Engineer: A tyrosine on one of the target's helices lies against two loops of our nanobody. The target is the cytotoxic translational repressor of a toxin-antitoxin stability system from Pseudomonadota.

Target: MTWTVILTGRAYKQLKKLPTTIQDLADAAIHDLEAAGPKPMGWDVRKTGDDEYRLRLTYRYRMRYRVVGGQLQIEVFYLGHRKDAYR

Starting nanobody: QVQLQESGGGLVQPGGSLRLSCAASGFIPILRATGWFRQAPGKEREFVAASNDFRGTTNYADSVKGRFTISTDNAKNTVYLQMNSLNSGDTAVYYCAAGGFGSRRPTTPESYYYWGQGTQVTVSS

The predicted pose of the binder on its target:
Amino acid sequence: MTWTVILTGRAYKQLKKLPTTIQDLADAAIHDLEAAGPKPMGWDVRKTGDDEYRLRLTYRYRMRYRVVGGQLQIEVFYLGHRKDAYR
Amino acid sequence: QVQLQESGGGLVQPGGSLRLSCAASGFIPILRATGWFRQAPGKEREFVAASNDFRGTTNYADSVKGRFTISTDNAKNTVYLQMNSLNSGDTAVYYCAAGGFGSRRPTTPESYYYWGQGTQVTVSS
């Protein structure tokens, strides 16, 4: 069973500004979300609210996402530095 | 789930043209690399063309440069391959592929996660 992962317009713009090594990690993480859903093995994932999660790309960079439309759909709404992740 | 479906193949005379289409469903390909590969009988699958809208790049195999053009229509979630000046060396099954937006190796099949079933192109007199 595979999951559909989408990015908000904000998250897409954030992704384009990230260093290429972080973009590669985000790509790998999104692929794993598609295969396994919101808690893929091999990533440091924490639940941060109802249907909301935070995934650590590196020490400094975070991906935040939510499950939408019930199940099998994930919306990435944040990609960026950990200090700005919850503003 | 992501699905890719090719169309537009067929029989064409040398020098002719065909336009292949690859319809995507299940996600929006604007965030991913897309590519075309081909495989003739008894040969390894070979790279033809790739586009990465996220990185703003395109790549072509030397054997098709100047004759083939890859393009996308995001409103239709469709990737195209315009093939001009076809010759017998272009006879093959053509496969559409989609991979991650971060891929920096567009000519490598392993960079692509999703594949269509293929469409036959035959160039003969």

Numbering is sequential along each chain. What holds the pair together?

Analyst: Every structure and outcome here is computed, not measured. That tyrosine, target Tyr12, meets binder Leu31 in CDR1 and Phe54 in CDR2. In CDR3, binder Phe101 lies beside target Leu15 and Tyr113 against target His31. Binder Arg32 and Arg55 form salt bridges with target Glu34 and Asp24, respectively. Each design makes substitutions in the template, the best nanobody so far.

Engineer: Does phenylalanine 101 to asparagine weaken or strengthen predicted binding?

Analyst: Weakens. The ring rests against target Leu15, Gln23, Ala26, Asp27 and Ile30, while its backbone hydrogen-bonds to Asp27. Small, polar asparagine probably cannot cover that surface, and no reliable pose emerges.

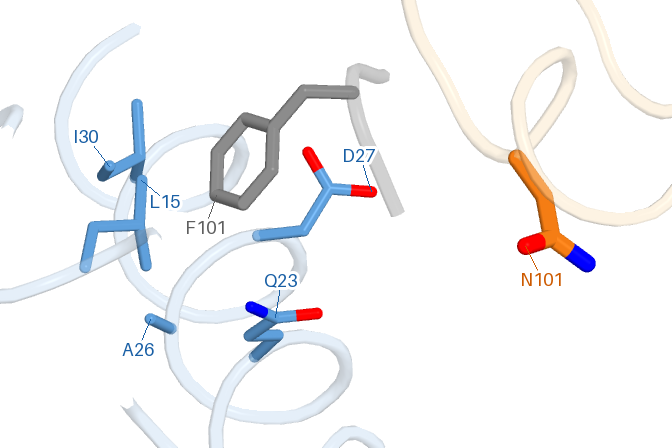
Phenylalanine 101 to asparagine, overlaid on the template's pose near target Leu15 and Asp27, with the old side chain gray, the new orange and target residues blue. Throughout, dashed lines are the polar contacts of just the one model drawn; the description keeps to bonds found in a majority of the models.

Engineer: Say we put in phenylalanine 54 to glutamate. Predicted gain, loss, or no real change?

Analyst: Loss. Phe54 nestles among target Tyr12, Leu15, Lys16 and Gln23. Glutamate could in principle pair with the lysine, but the placement becomes uncertain, suggesting that nonpolar coverage matters more.

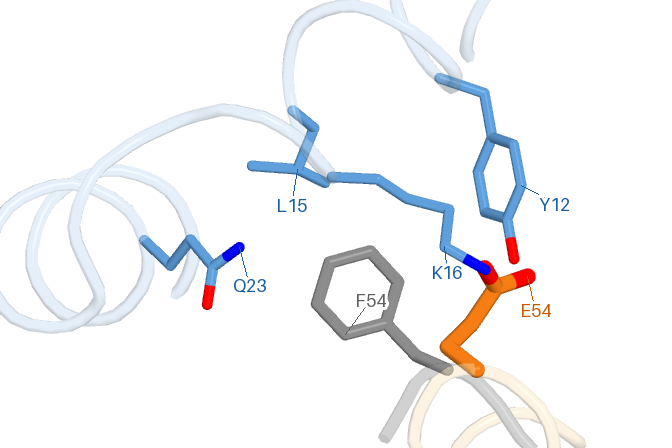
Phenylalanine 54 to glutamate, overlaid on the template's pose near target Tyr12 and Lys16.

Engineer: Your verdict on glycine 102 to tyrosine with tyrosine 113 to leucine: tighter, looser, or the same?

Analyst: Looser, by prediction, with no dependable pose. Gly102 only grazes target Asp24 and Asp27, while Tyr113 leans on target His31. Crowding at the first position or losing the ring at the second could be responsible.

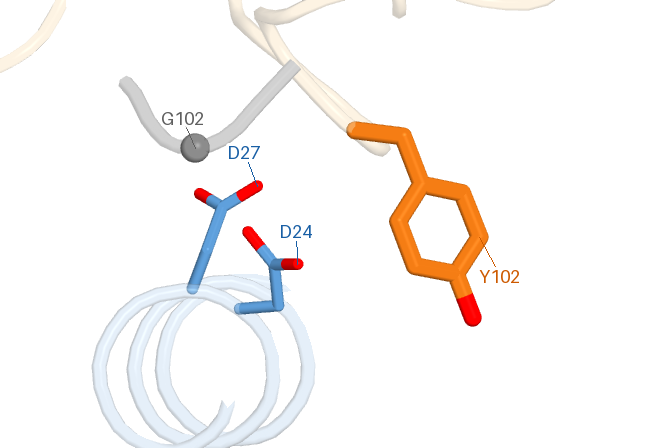
Glycine 102 to tyrosine, overlaid on the template's pose near target Asp24 and Asp27.

Engineer: Does phenylalanine 101 to lysine weaken or strengthen modelled binding?

Analyst: Weakens. Target Asp27 offers an opposite charge, yet the binder finds no convincing position. A flexible, charged chain seems a poor replacement for a ring against target Leu15 and Ile30.

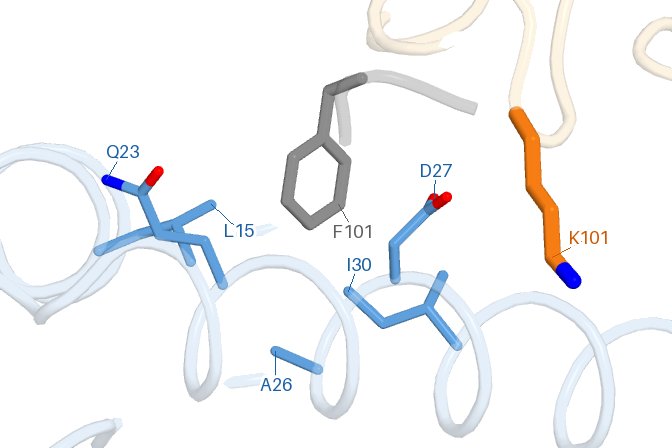
Phenylalanine 101 to lysine, overlaid on the template's pose near target Leu15, Asp27 and Ile30.

Engineer: Suppose we make glycine 102 to alanine. Gain or loss?

Analyst: A predicted gain, and this becomes the template. Where glycine hardly reaches target Asp27, alanine sits against it and adds a backbone hydrogen bond. The methyl group may fill a small gap and steady the loop.

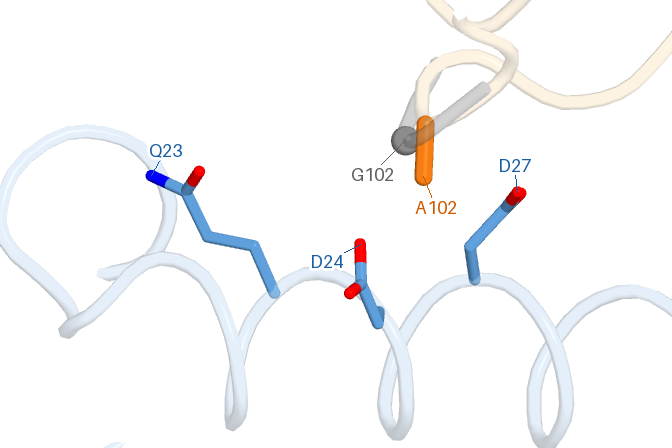
Glycine 102 to alanine, with target Gln23, Asp24 and Asp27.

Engineer: Isoleucine 30 to tyrosine plus phenylalanine 101 to serine: tighter or looser?

Analyst: Far looser in the model. Binder Ile30 normally touches target Tyr12, and Phe101 covers target Leu15. With both replaced, the pose is unresolved. Losing the ring fits the earlier results, but Tyr30 may contribute too.

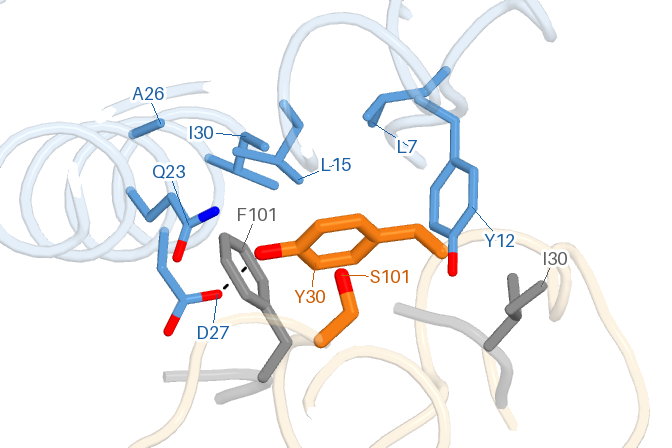
Isoleucine 30 to tyrosine and phenylalanine 101 to serine, with target Tyr12, Leu15 and Asp27.

Engineer: Does proline 29 to leucine weaken or strengthen binding?

Analyst: Neither; the prediction is about level. This CDR1 position makes no lasting target contact with either side chain, so the template keeps proline.

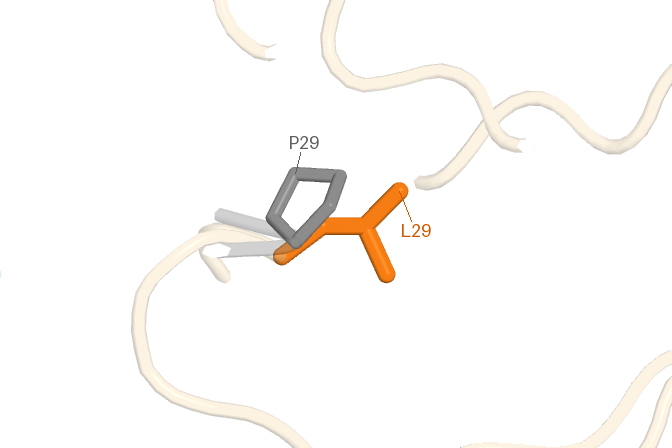
Proline 29 to leucine, with no target residue near enough to draw.

Engineer: Say we introduce alanine 102 to tyrosine. Gain or loss?

Analyst: A large predicted loss. Tyrosine reaches target Gln23 but gives up alanine's packing and hydrogen bond with Asp27. Binder Phe101 shifts from target Ala26 and Asp27 toward Leu7, and binder Phe54 loses a backbone hydrogen bond to target Lys16. The ring appears too bulky here.

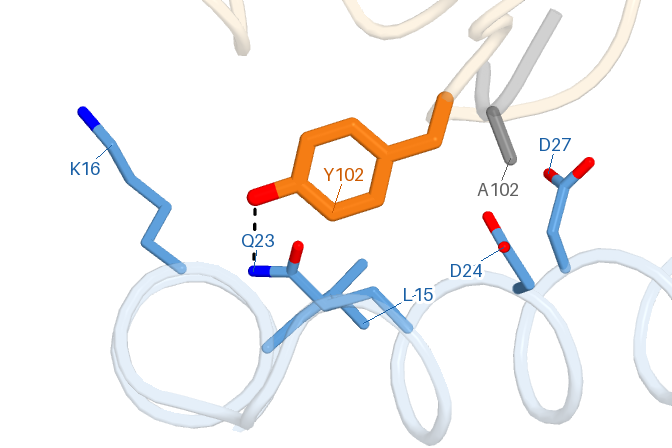
Alanine 102 to tyrosine, with target Gln23, Asp24 and Asp27.

Engineer: And your verdict on arginine 32 to lysine?

Analyst: Predicted tighter, so Lys32 joins the template. Both side chains form a salt bridge with target Glu34. Binder Val2 gains a backbone hydrogen bond to target Thr2, while Phe101 loses touch with target Ala26. Lysine may allow slightly different seating, though the contacts leave the cause unclear.

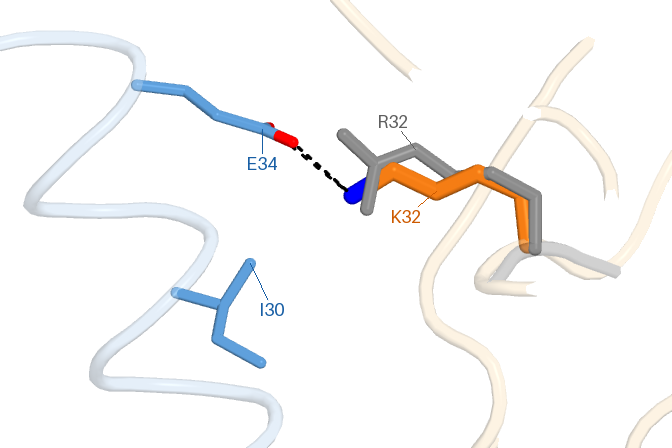
Arginine 32 to lysine, with target Ile30 and Glu34.

Engineer: Does phenylalanine 54 to histidine weaken or strengthen the modelled interaction?

Analyst: Weakens it greatly, leaving no trustworthy pose. Histidine is aromatic but smaller and more polar, probably a poor match for target Tyr12, Leu15 and the hydrocarbon stem of Lys16.

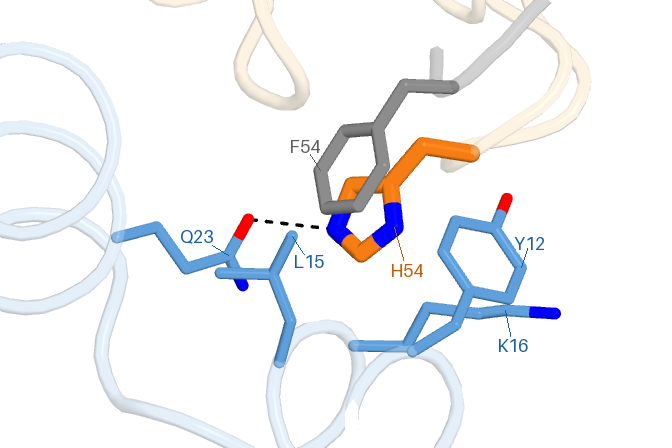
Phenylalanine 54 to histidine, with target Tyr12, Leu15 and Lys16.

Engineer: With phenylalanine 101 to proline, gain or loss?

Analyst: A large predicted loss, and the docking is uncertain. Proline removes the aromatic ring, constrains the loop and lacks a backbone NH, which could disrupt both the packing against target Leu15 and the hydrogen bond to Asp27.

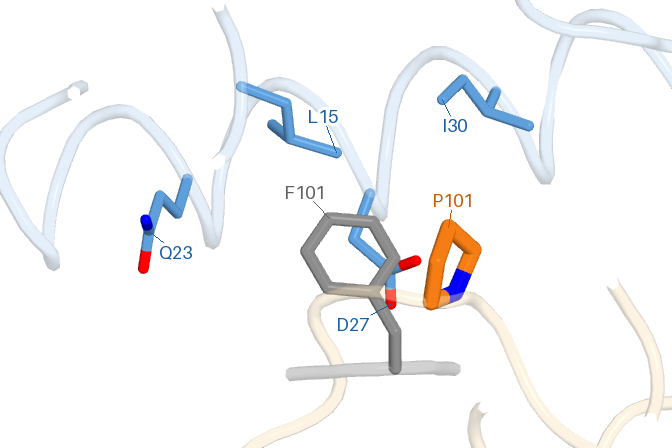
Phenylalanine 101 to proline, with target Leu15, Gln23 and Asp27.

Engineer: Aspartate 53 to glutamate with phenylalanine 101 to leucine: tighter or looser?

Analyst: Much looser, as computed. Leu101 keeps target Leu15 and the backbone bond to Asp27, but no longer packs against Gln23 or Asp27. Glu53 brushes target Tyr12, where aspartate had no stable contact. Binder Val2 and Ile28 also release target Thr2 and Ile6. Leucine may be too small, but neither substitution is isolated.

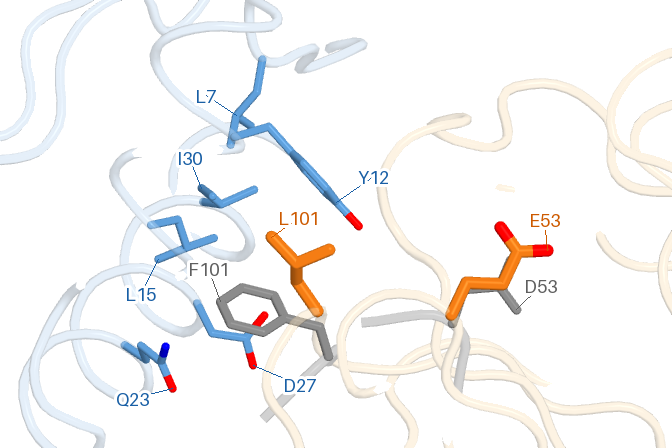
Aspartate 53 to glutamate and phenylalanine 101 to leucine, with target Tyr12, Leu15 and Asp27.

Engineer: Does phenylalanine 101 to proline with alanine 102 to glycine weaken or strengthen predicted binding?

Analyst: Weakens it sharply. Both original residues hydrogen-bond to target Asp27, and without them no clear pose forms. Proline alone already costs heavily, and a flexible neighbour does not rescue it.

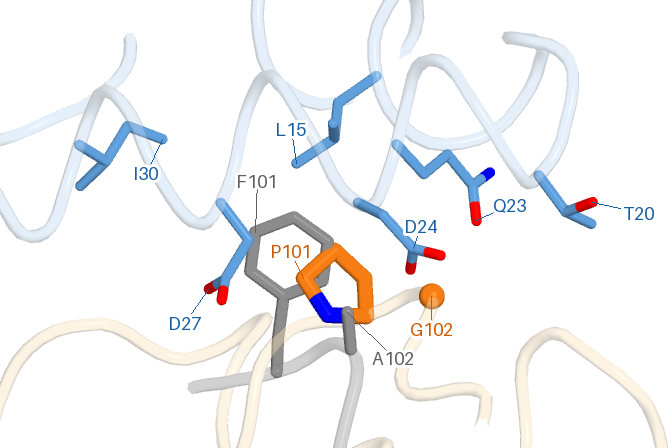
Phenylalanine 101 to proline and alanine 102 to glycine, with target Leu15, Asp24 and Asp27.

Engineer: Say we combine leucine 31 to alanine and glycine 100 to leucine. Gain or loss?

Analyst: A large predicted loss. Leu100 meets target Asp27, Ile30 and His31, where glycine only skims Asp27, and binder Arg55 regains target Asp24. But Ala31 lets go of target Leu7 and Tyr12, and binder Lys32 and Val2 lose their partners. New packing apparently cannot offset this; either substitution could be the cause.

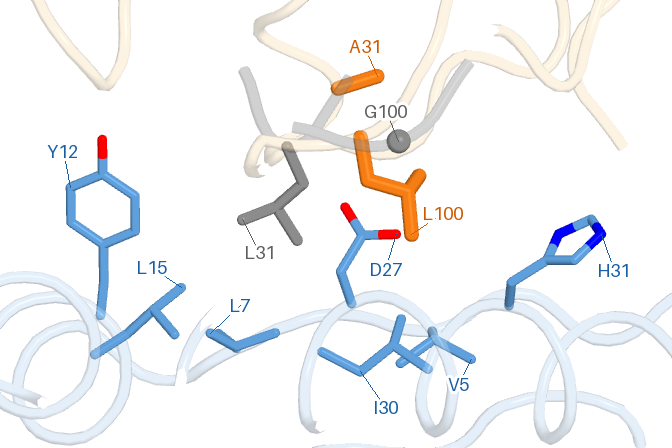
Leucine 31 to alanine and glycine 100 to leucine, with target Leu7, Tyr12, Asp27 and His31.

Engineer: Phenylalanine 54 to leucine: tighter, looser, or the same?

Analyst: Predicted far looser, without a settled pose. Leucine is nonpolar too, so the patch around target Tyr12 and Leu15 seems to need phenylalanine's broad, flat shape as well.

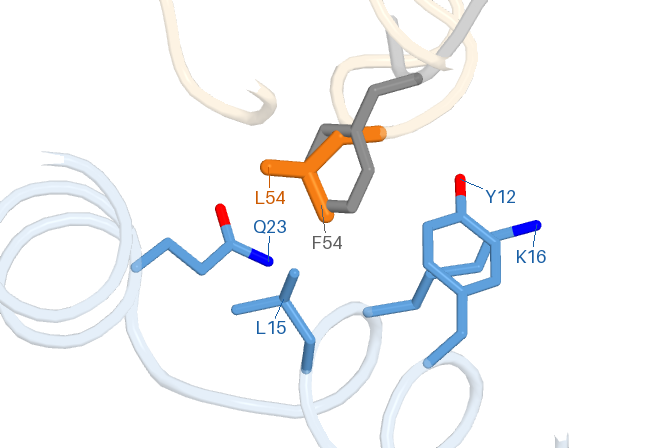
Phenylalanine 54 to leucine, with target Tyr12, Leu15, Lys16 and Gln23.

Engineer: Does proline 29 to leucine with tyrosine 114 to threonine weaken or strengthen modelled binding?

Analyst: Strengthens, and both enter the template. Position 29 still has no steady partner, and threonine gives up tyrosine's packing on target His31 and hydrogen bond to Glu34. Binder Ile28 gains target Thr4, while Val2 leaves target Thr2. These contacts do not explain the gain. Leu29 alone changed little on an earlier template, which points to Thr114 or the combination.

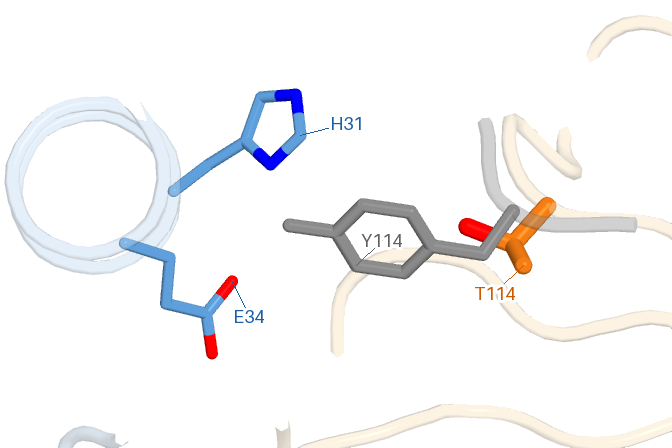
Tyrosine 114 to threonine, with target His31 and Glu34.

Engineer: Suppose we make lysine 32 to arginine and alanine 102 to glycine. Gain or loss?

Analyst: A large predicted loss. The salt bridge to target Glu34 and backbone bond to Asp27 survive, and binder Arg55 pairs with target Asp24. But alanine's packing against both aspartates disappears, as does binder Ile28's contact with target Thr4. This reverses two earlier gains, so both may contribute.

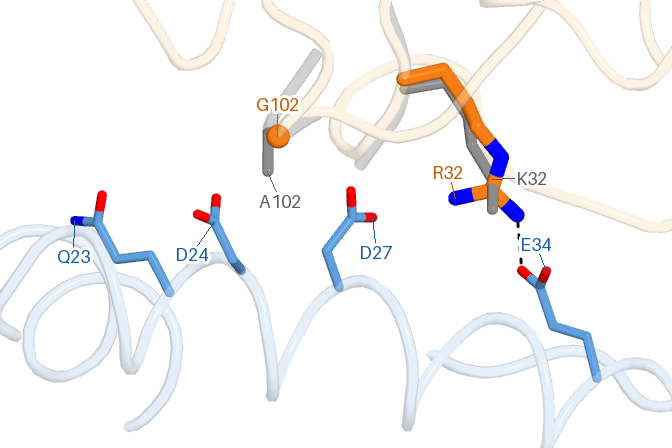
Lysine 32 to arginine and alanine 102 to glycine, with target Asp24, Asp27 and Glu34.

Engineer: Your verdict on aspartate 53 to tyrosine?

Analyst: About the same in the model, so the template stays. Aspartate skims target Tyr12 and Lys16; tyrosine skims only Tyr12, and binder Ile30 loses its contact there. The position seems peripheral.

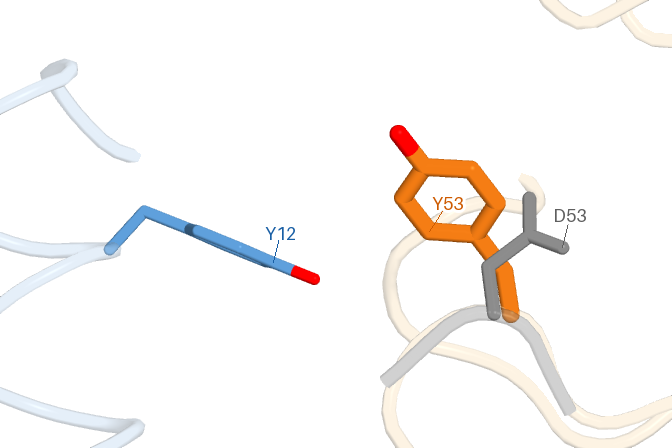
Aspartate 53 to tyrosine, with target Tyr12.

Engineer: Which design is best overall?

Analyst: The one carrying Leu29, Lys32, Ala102 and Thr114. It is predicted to bind far better than the start, with a confidently modelled interface.

Final nanobody: QVQLQESGGGLVQPGGSLRLSCAASGFILILKATGWFRQAPGKEREFVAASNDFRGTTNYADSVKGRFTISTDNAKNTVYLQMNSLNSGDTAVYYCAAGGFASRRPTTPESYYTWGQGTQVTVSS

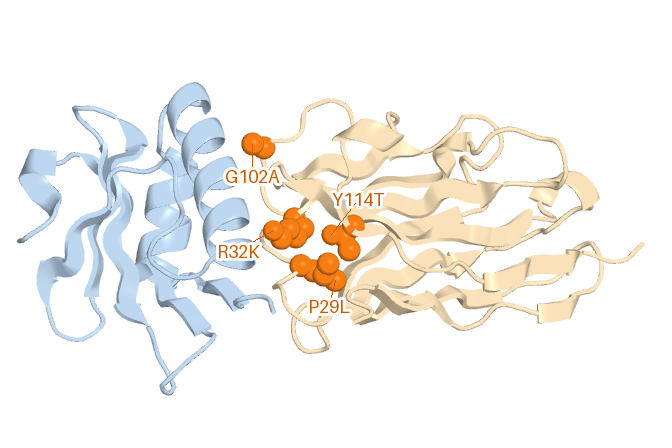
The final complex, with the target pale blue, the binder pale orange and side chains that differ from the start as orange spheres.

Engineer: What does this target want from a binder?

Analyst: The predictions favor phenylalanine at binder positions 54 and 101, covering the helical surface around target Tyr12, Leu15 and Gln23. They favor small alanine at 102, sharing backbone hydrogen bonding to target Asp27 with Phe101, and lysine at 32 facing target Glu34.

The best model also has nonpolar Ile28, Ile30 and Leu31 against target Thr4, Ile6, Leu7 and Tyr12, with binder Arg104 pairing with target Asp24 and Tyr113 against target His31, though no design tests these individually. Binder positions 29 and 53 look tolerant, and 114 need not touch the target. The predictions argue against a bulky ring at 102 and against trading either phenylalanine for something smaller, polar or charged, even beside an opposite charge.